The surface this nanobody covers belongs to a bacterial DUF1905 domain-containing protein. It is a patch of strands rich in aromatic side chains, bordered by loops and a few positively charged residues.

Target sequence: MIDLNYEFEAELWPYYFQTAVEGPAPATPWVFLTMPAEASDEIRFFKKTRTGFGSVKLTITIGATTWKTSGFPSKEHNAFIIPVKKDVRKAEGITLGDRVAVQVHVALDPF

Starting nanobody sequence: DVQLVESGGGLVQPGGSLRLSCAASESISNFLYMAWYRQGPGEQRELVAVINADDEITYADSVKGRFTISRDNAKNMVYLLMSNLRPEDTAVYYCNRDNKGPWGQGTQVTVSS

Co-folded model of the target and the binder:
């Protein structure tokens, strides 16, 4: 069992999902933040040697709210990107463009 | 490669209902989002409904109020419940994750009197 803990600031940015066909961007984007490159590199390193590639389960804290979600690998960002769901944004009074203090906990099973 | 298999299509009368299913070869909790698309005769594939990892959902305007996307992580399934079907809903329906290939064979939905 490896437990990784990170603290950083990140900006909330809009994620517009892409379709296989052309069309206008959705009116309501999803909201993400980007994990720092160094933290992402470390997680990818330990994940590669233990559980392989793909998403990583995270416990995230912003302000007073703690919740579980996943970090998703992004080639474009060269980092994990983390969704910040609407319930959290409402509870913390945060929106697109805000910079927020983020705490991340990752537990990687050896299995 | 992730394999996705669509099922549940068929022939139905206008006003009818169908439930489409999408079985994934790996855990759908690893996907940023799952979506249903459709392609009618001679048309481009278009988005129908999207559900992300946090259960936030977006529908195409043409299906809002009539279709419901859902997922069951325990069964590794994504569904599309289609109600009040119309002839213009006739298409091959595909599920996809994160807008990445490969696409499955799809499942045909035909709405005809």
């Amino acid at each position: 069992m490896i437990d990784l803990n990170y603290e950083f600031e990140a900006e909330l940015w809009p994620y517009y999902f892409q379709t296989a066909v052309e069309g206008p961007a959705p009116a309501t984007p999803w909201v993400f933040l980007t994990m720092p490159a160094e933290a992402s590199d470390e997680i990818r390193f330990f994940k590669k040697t233990r559980t392989g590639f793909g998403s990583v389960k995270l416990t995230i804290t912003i302000g007073a709210t703690t919740w579980k979600t996943s970090g998703f690998p992004s080639k474009e960002h060269n980092a994990f990107i983390i969704p910040v769901k609407k319930d959290v944004r409402k509870a913390e009074g945060i929106t697109l463009g805000d910079r927020v203090a983020v705490q991340v906990h990752v537990a990687l099973d050896p299995f | 490669d992730v394999q996705l298999v669509e099922s549940g299509g068929g022939l139905v009368q206008p006003g009818g209902s169908l439930r489409l299913s999408c079985a994934a070869s790996e855990s759908i909790s690893n996907f940023l989002y799952m979506a249903w698309y459709r392609q009618g005769p001679g048309e481009q594939r278009e988005l129908v409904a999207v559900i992300n990892a946090d259960d936030e959902i977006t529908y195409a305007d043409s299906v809002k109020g009539r279709f419901t996307i859902s997922r069951d992580n325990a069964k590794n399934m994504v569904y599309l419940l289609m109600s009040n079907l119309r002839p213009e809903d006739t298409a091959v329906y595909y599920c996809n994750r994160d807008n990445k290939g490969p696409w499955g064979q799809g499942t045909q939905v035909t709405v005809s009197s």

All structures and outcomes here come from computation, with no experimental measurement. Each variant is compared with the parent sequence, meaning the best design up to that point.

At the start, the binder's CDR1 and CDR2 cover target Y15, F17, W30, F32 and F72, with CDR2 extending to target P83 and K85. CDR3 and part of the framework meet the target loop that runs from F17 through V21.

## Variant 1: Y33I and N99L

With Y33I in CDR1 and N99L in CDR3, the nanobody is expected to be a much weaker binder. In the parent sequence, binder Y33 rests against target F17 and W30, binder N99 touches target T19, and both hydrogen-bond to the backbone of target Q18. Neither new side chain can form such a bond, which may be why the variant has no reliable placement, though the two effects cannot be separated.

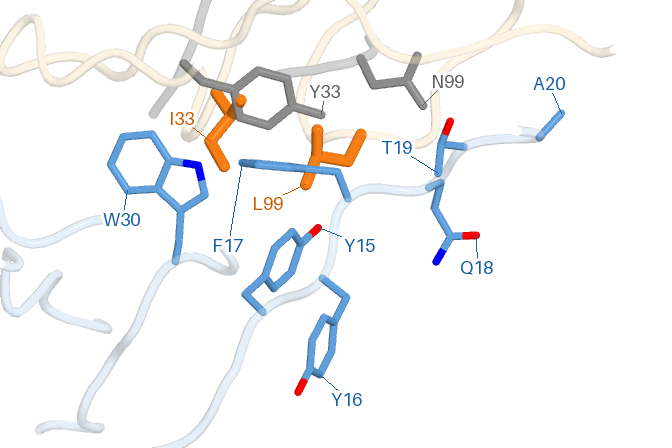
Y33I and N99L near target F17, Q18, T19 and W30, with old side chains in gray, new ones in orange and target residues in blue. The close-ups each come from a single predicted structure, whose polar contacts are dashed; the text goes by what most predictions agree on, which may be fewer bonds.

## Variant 2: N52S

N52S, in CDR2, is predicted to impair binding severely. Binder N52 lies against target W30, and with serine the model finds no convincing complex. The shorter side chain probably leaves too much of the tryptophan ring uncovered.

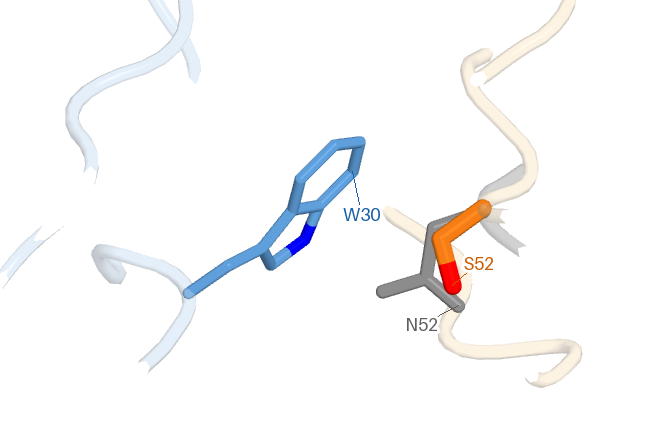
N52S beside target W30.

## Variant 3: L32N

The CDR1 mutation L32N makes the nanobody far less likely to bind, by the model. Binder L32 sits among target Y15, F32 and F72, whereas the variant cannot be placed with confidence. Asparagine is close to leucine in size, so the likely cost is burying a polar amide among aromatic rings.

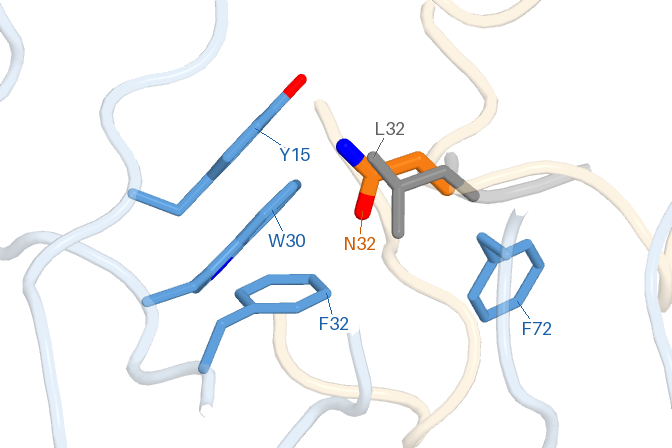
L32N, laid onto the earlier design's pose, among target Y15, W30, F32 and F72.

## Variant 4: V50M

V50M, in CDR2, is expected to give a weaker binder. Binder V50 fits against target F17 and W30, and with methionine the placement becomes uncertain. Both residues are hydrophobic, which suggests that this spot needs a compact shape too.

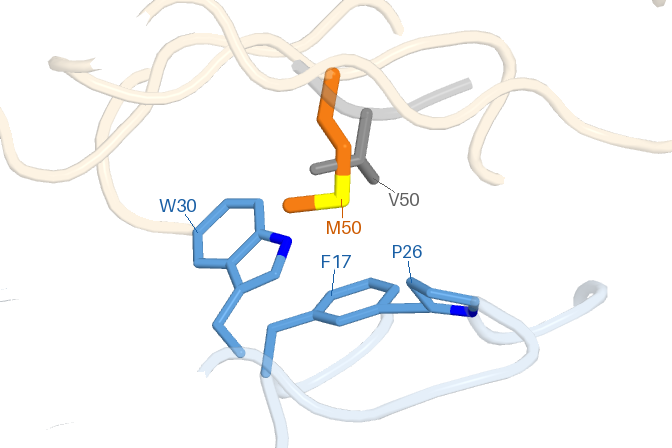
V50M near target F17, P26 and W30.

## Variant 5: A53S

A53S, also in CDR2, leaves predicted binding about the same. Serine touches target F72 just as alanine does, so the extra hydroxyl seems tolerated without adding anything. The parent sequence keeps A53.

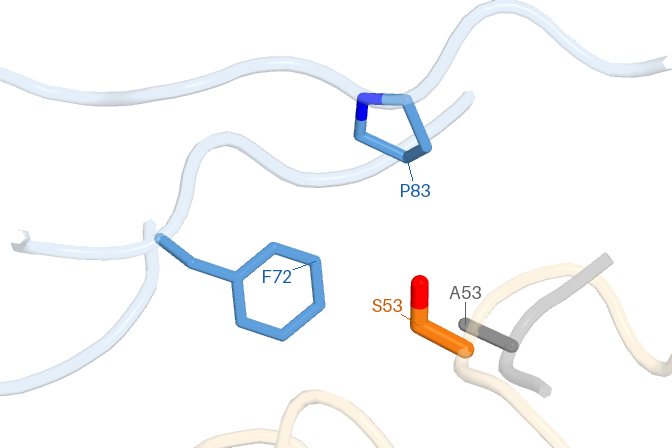
A53S next to target F72 and P83.

## Variant 6: V50H and E56D

Together, V50H and E56D in CDR2 are predicted to impair binding greatly. Binder E56 normally lies along target K85 and hydrogen-bonds to the backbone of target K86, while binder V50 meets target F17 and W30. No dependable complex emerges for the variant. Histidine may be too bulky and polar for the valine's place, and aspartate may fall short of the backbone.

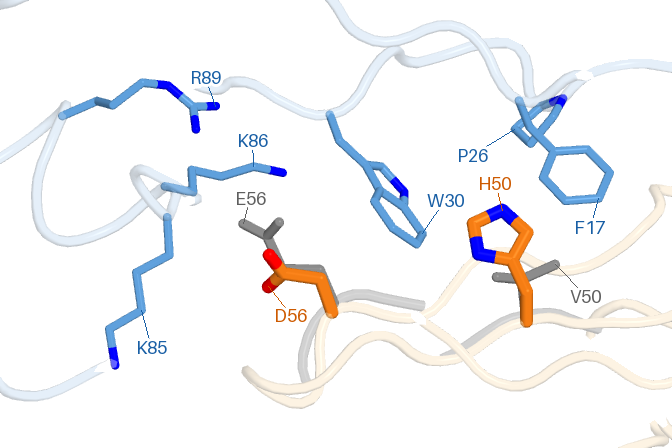
V50H and E56D with target F17, W30, K85 and K86.

## Variant 7: F31W and N52W

A nanobody carrying F31W in CDR1 and N52W in CDR2 is much less likely to bind, by the model. Binder F31 only grazes target F72, while binder N52 directly contacts target W30. With two tryptophans there is no trustworthy placement. Crowding is a plausible cause, but either mutation could be responsible.

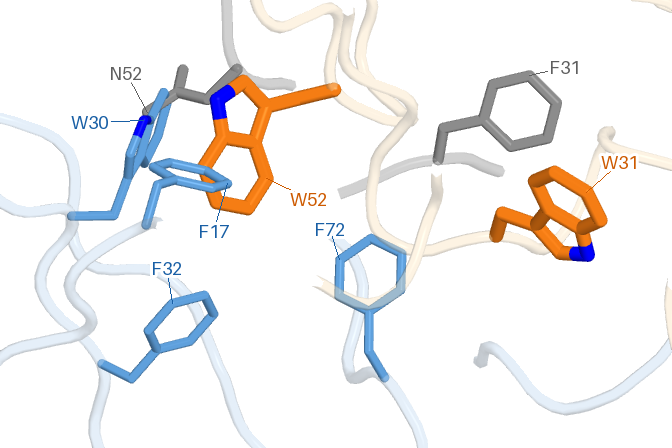
F31W and N52W near target F17, W30, F32 and F72.

## Variant 8: L32M

L32M is predicted to improve binding. Binder M32 meets the same target residues as leucine did, Y15, F32 and F72, so the contacts alone do not explain the gain. Methionine retains the nonpolar character that asparagine lacked, and its flexible, unbranched chain may settle better between the rings. L32M joins the parent sequence.

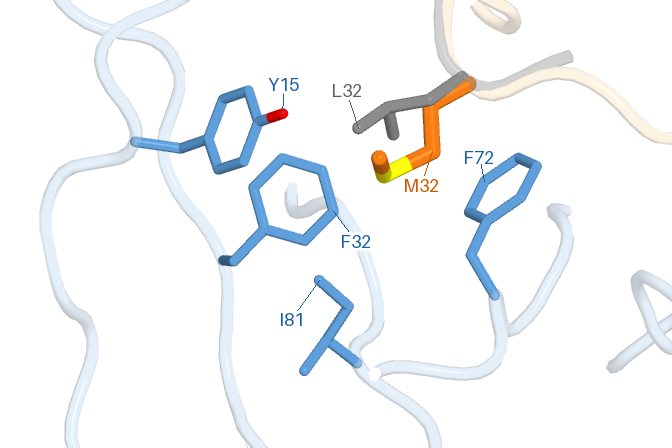
L32M among target Y15, F32, F72 and I81.

## Variant 9: Y33F and D55V

Adding Y33F in CDR1 and D55V in CDR2 is expected to make a stronger binder. In the current parent sequence, binder Y33 contacts target Y15, F17 and W30 but no longer bonds to target Q18, and phenylalanine keeps those ring contacts. Binder position 55 has no consistent partner before or after.

Elsewhere, binder Y37 gains a hydrogen bond to the backbone of target A20 and a contact with target V21. Binder L47 reaches target P26, while binder T58 leaves target F17. Shedding an unused hydroxyl may let the framework sit closer to the target loop, but the credit cannot be divided between the mutations. Both are carried forward.

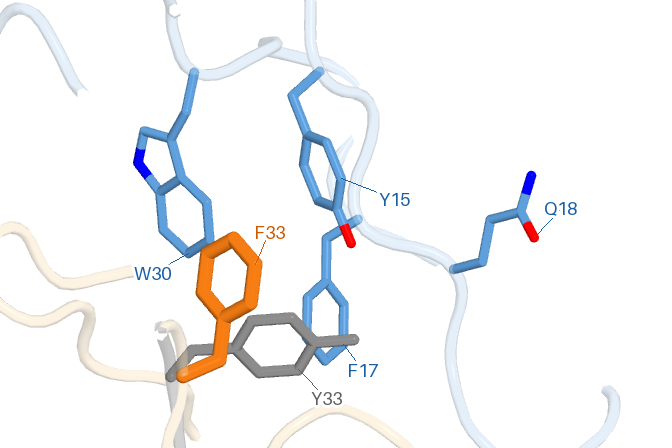
Y33F with target Y15, F17, Q18 and W30.

## Variant 10: E56D

On its own, E56D makes the nanobody less likely to bind, by the model. Glutamate leans on target K85 and bonds to the backbone of target K86, but aspartate only brushes target W30, K85, K86 and R89. Binder F33 also loses target Y15, and binder N99 loses target T19. Because the charge is unchanged, the shorter reach is the likely problem.

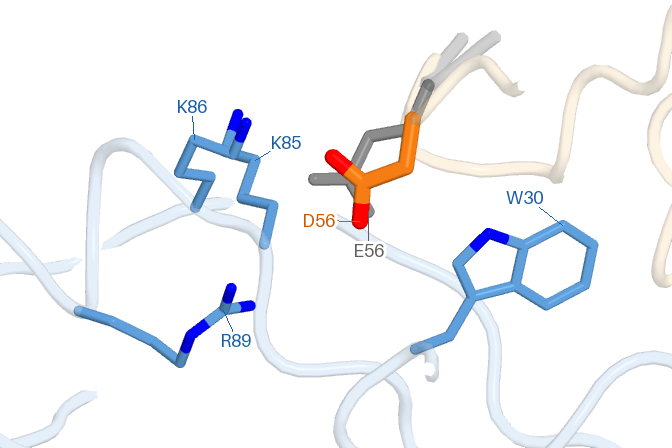
E56D near target W30, K85, K86 and R89.

## Variant 11: S29A and N99L

S29A in CDR1, combined with N99L, is predicted to impair binding. Binder S29 makes only glancing contact with the target, and A29 gains a backbone hydrogen bond to target S55. Binder N99 by now bonds to the backbone of both target Q18 and A20, whereas leucine simply rests against target F17 and Q18.

The nanobody shifts: binder F33 picks up target F32, but binder M32 loses target Y15 and binder Y37 releases the target loop. Losing the asparagine's bonds plausibly outweighs the gains.

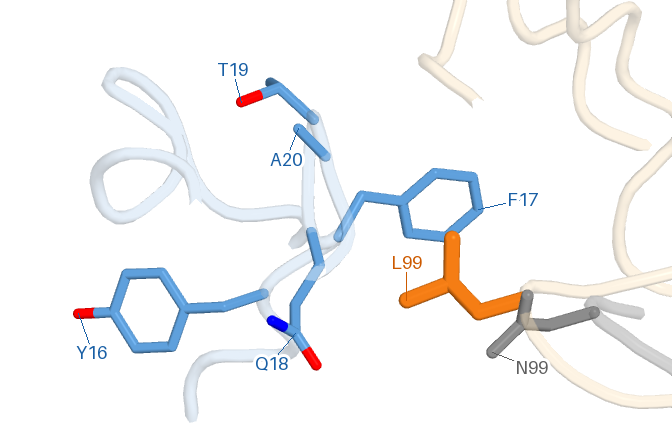
N99L beside target F17, Q18, T19 and A20.

## Variant 12: M32Y and E56W

M32Y with E56W is expected to yield a far weaker binder. In the parent sequence, binder M32 nestles among target Y15, F32 and F72, and binder E56 holds target K85 and K86, but the variant has no credible placement. A rigid tyrosine may not fit where methionine bends, and tryptophan replaces a hydrogen-bond acceptor with a bulky ring. Either could account for the result.

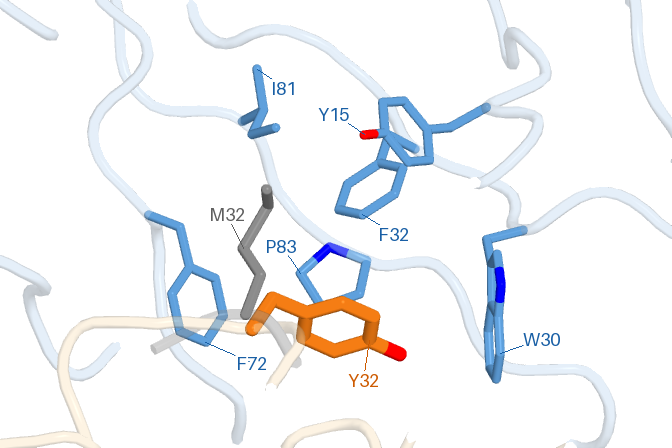
M32Y among target Y15, W30, F32 and F72.

## Variant 13: F33M and N99Y

By the model, F33M and N99Y leave the nanobody much less likely to bind. They remove the binder ring facing target Y15, F17 and W30, along with the amide bonded to target Q18 and A20, and the complex becomes uncertain. As in variant 1, both positions change together, so their shares of the loss are unknown.

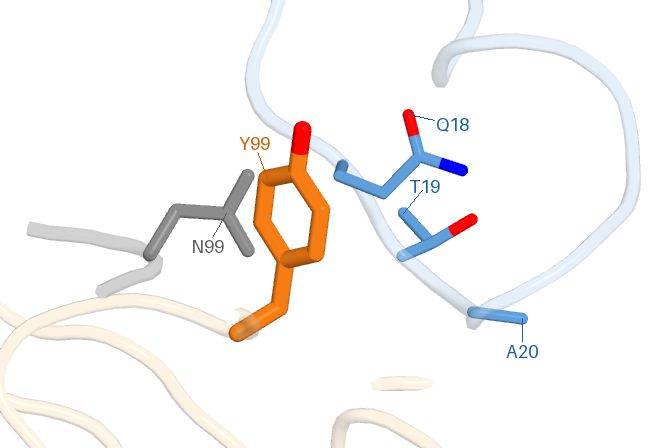
N99Y next to target Q18, T19 and A20.

## Variant 14: N30I and E56Y

The pairing of N30I in CDR1 with E56Y is predicted to impair binding sharply. In the parent sequence, binder N30 hydrogen-bonds to target S55 and binder E56 to the backbone of target K86. The model cannot settle on a placement for the variant, perhaps because polar links on two sides of the aromatic patch are disturbed at once.

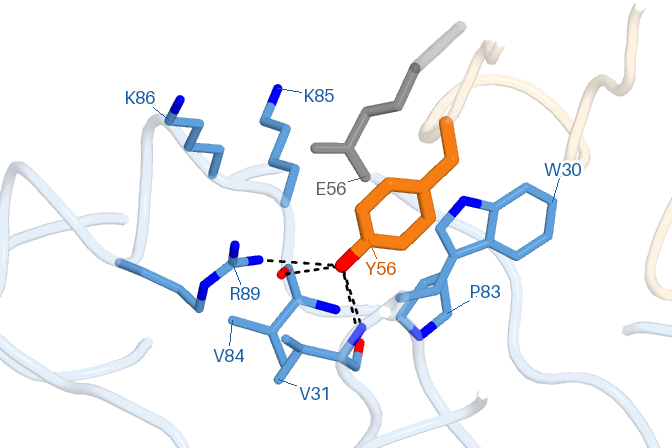
E56Y near target W30, P83, K85, K86 and R89.

## Variant 15: S29R

With S29R, the nanobody is about as likely to bind as before, by the model. Where serine hardly engages the target, binder R29 makes a backbone hydrogen bond to target S55, but it also brings a positive charge close to target K57. Binder N30 and F33 gain contacts, binder M32 loses target Y15, and binder Y37 trades target A20 and V21 for T19. These changes appear to cancel, and the parent sequence keeps S29.

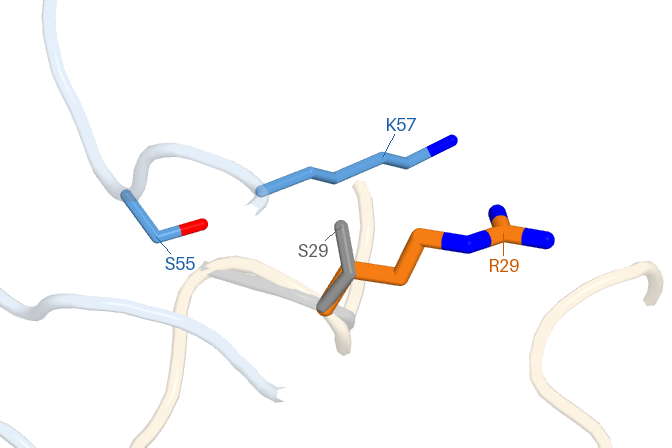
S29R beside target S55 and K57.

## Variant 16: M32L and N99S

M32L and N99S are expected to produce a weaker binder. The restored binder L32 touches target F32 and F72 but misses Y15. Binder S99 contacts target Q18 without the asparagine's backbone bonds, and binder Y37 and R45 lose their hold on the same loop. New contacts from binder N30 and A35 evidently do not compensate. Variant 8 already favored methionine over leucine, so serine need not bear all the blame.

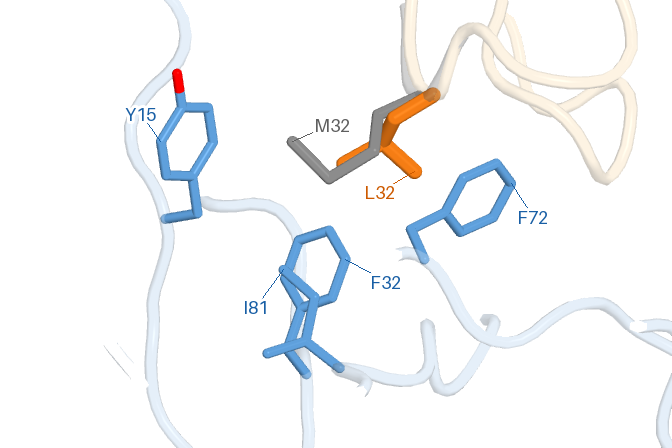
M32L among target Y15, F32, F72 and I81.

## Variant 17: S29K and F33S

Introducing S29K and F33S is predicted to impair binding heavily. Binder S29 has little contact to lose, but binder F33 covers target Y15, F17 and W30, and no reliable complex remains once both are replaced. Since the similarly charged arginine was tolerated at position 29, loss of the ring is the likelier cause, though it is not tested alone.

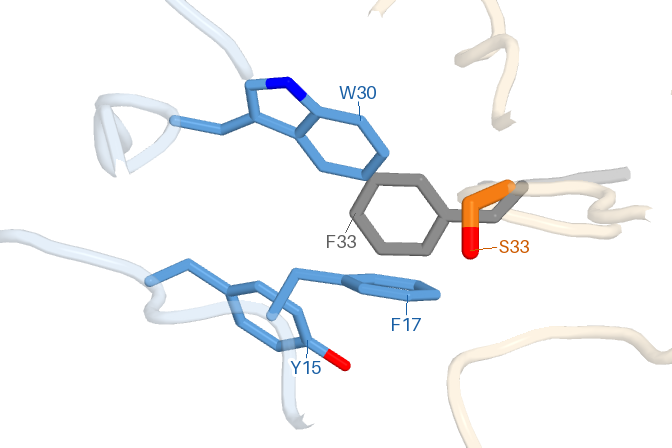
F33S with target Y15, F17 and W30.

## Variant 18: S29E and N52L

S29E and N52L make the nanobody more likely to bind, by the model. In place of serine's faint contacts, binder E29 forms a salt bridge with target K57 and a backbone hydrogen bond to target S55. Alanine and arginine also made that backbone bond, so the salt bridge is what distinguishes glutamate. Binder L52 keeps the asparagine's contact with target W30 and extends to target F32 and P83.

Nearby, binder V55 takes over target K85 from binder D54, which also loses a hydrogen bond to target T69, and binder F33 loses target Y15. Charge pairing and broader hydrophobic contact may both help, but neither is isolated. Both mutations are kept.

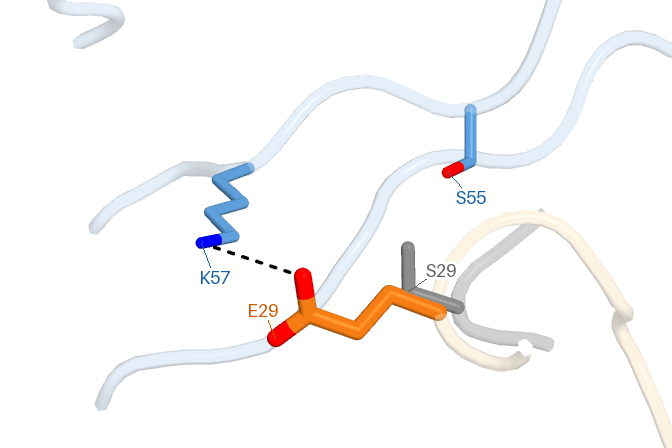
S29E beside target S55 and K57.

## The resulting design

The best design overall is variant 18, which carries S29E, L32M, Y33F, N52L and D55V. It is expected to be a much stronger binder than the starting nanobody, although its modelled interface is only moderately confident.

Final sequence: DVQLVESGGGLVQPGGSLRLSCAASESIENFMFMAWYRQGPGEQRELVAVILADVEITYADSVKGRFTISRDNAKNMVYLLMSNLRPEDTAVYYCNRDNKGPWGQGTQVTVSS

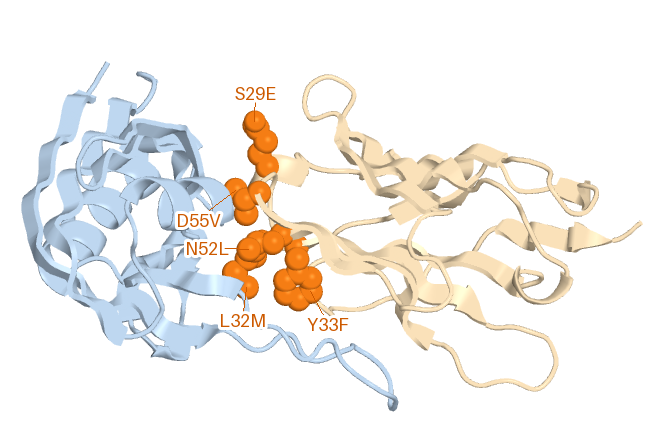
The whole final complex, with the target in pale blue, the binder in pale orange and the side chains that differ from the start as orange spheres.

## What this target wants from a binder

Over the target's aromatic patch, the predictions favor nonpolar side chains of closely matched size. On the binder, that means methionine at 32 against target Y15, F32 and F72, the only gain traced to a single mutation. It also means an aromatic ring at 33 and a compact valine at 50 against target F17 and W30, and probably leucine at 52 across target W30, F32 and P83. Binder position 53 accepts alanine or serine.

Around the rim, the predictions favor specific polar partners. Binder N99 and framework Y37 hydrogen-bond to the target loop's backbone, supported by packing from binder R45 and L47, and binder E29 complements target K57. Glutamate is preferred to aspartate at binder 56, although in the final model it lies against target W30 and no longer bonds to target K86.

The predictions argue against a polar residue at binder 32, larger residues at 50, and shorter ones at 52 or 56. With less certainty, because the mutations came in pairs, they also disfavor removing the ring at 33, replacing the asparagine at 99, and placing bulky aromatics at 32, 52 or 56.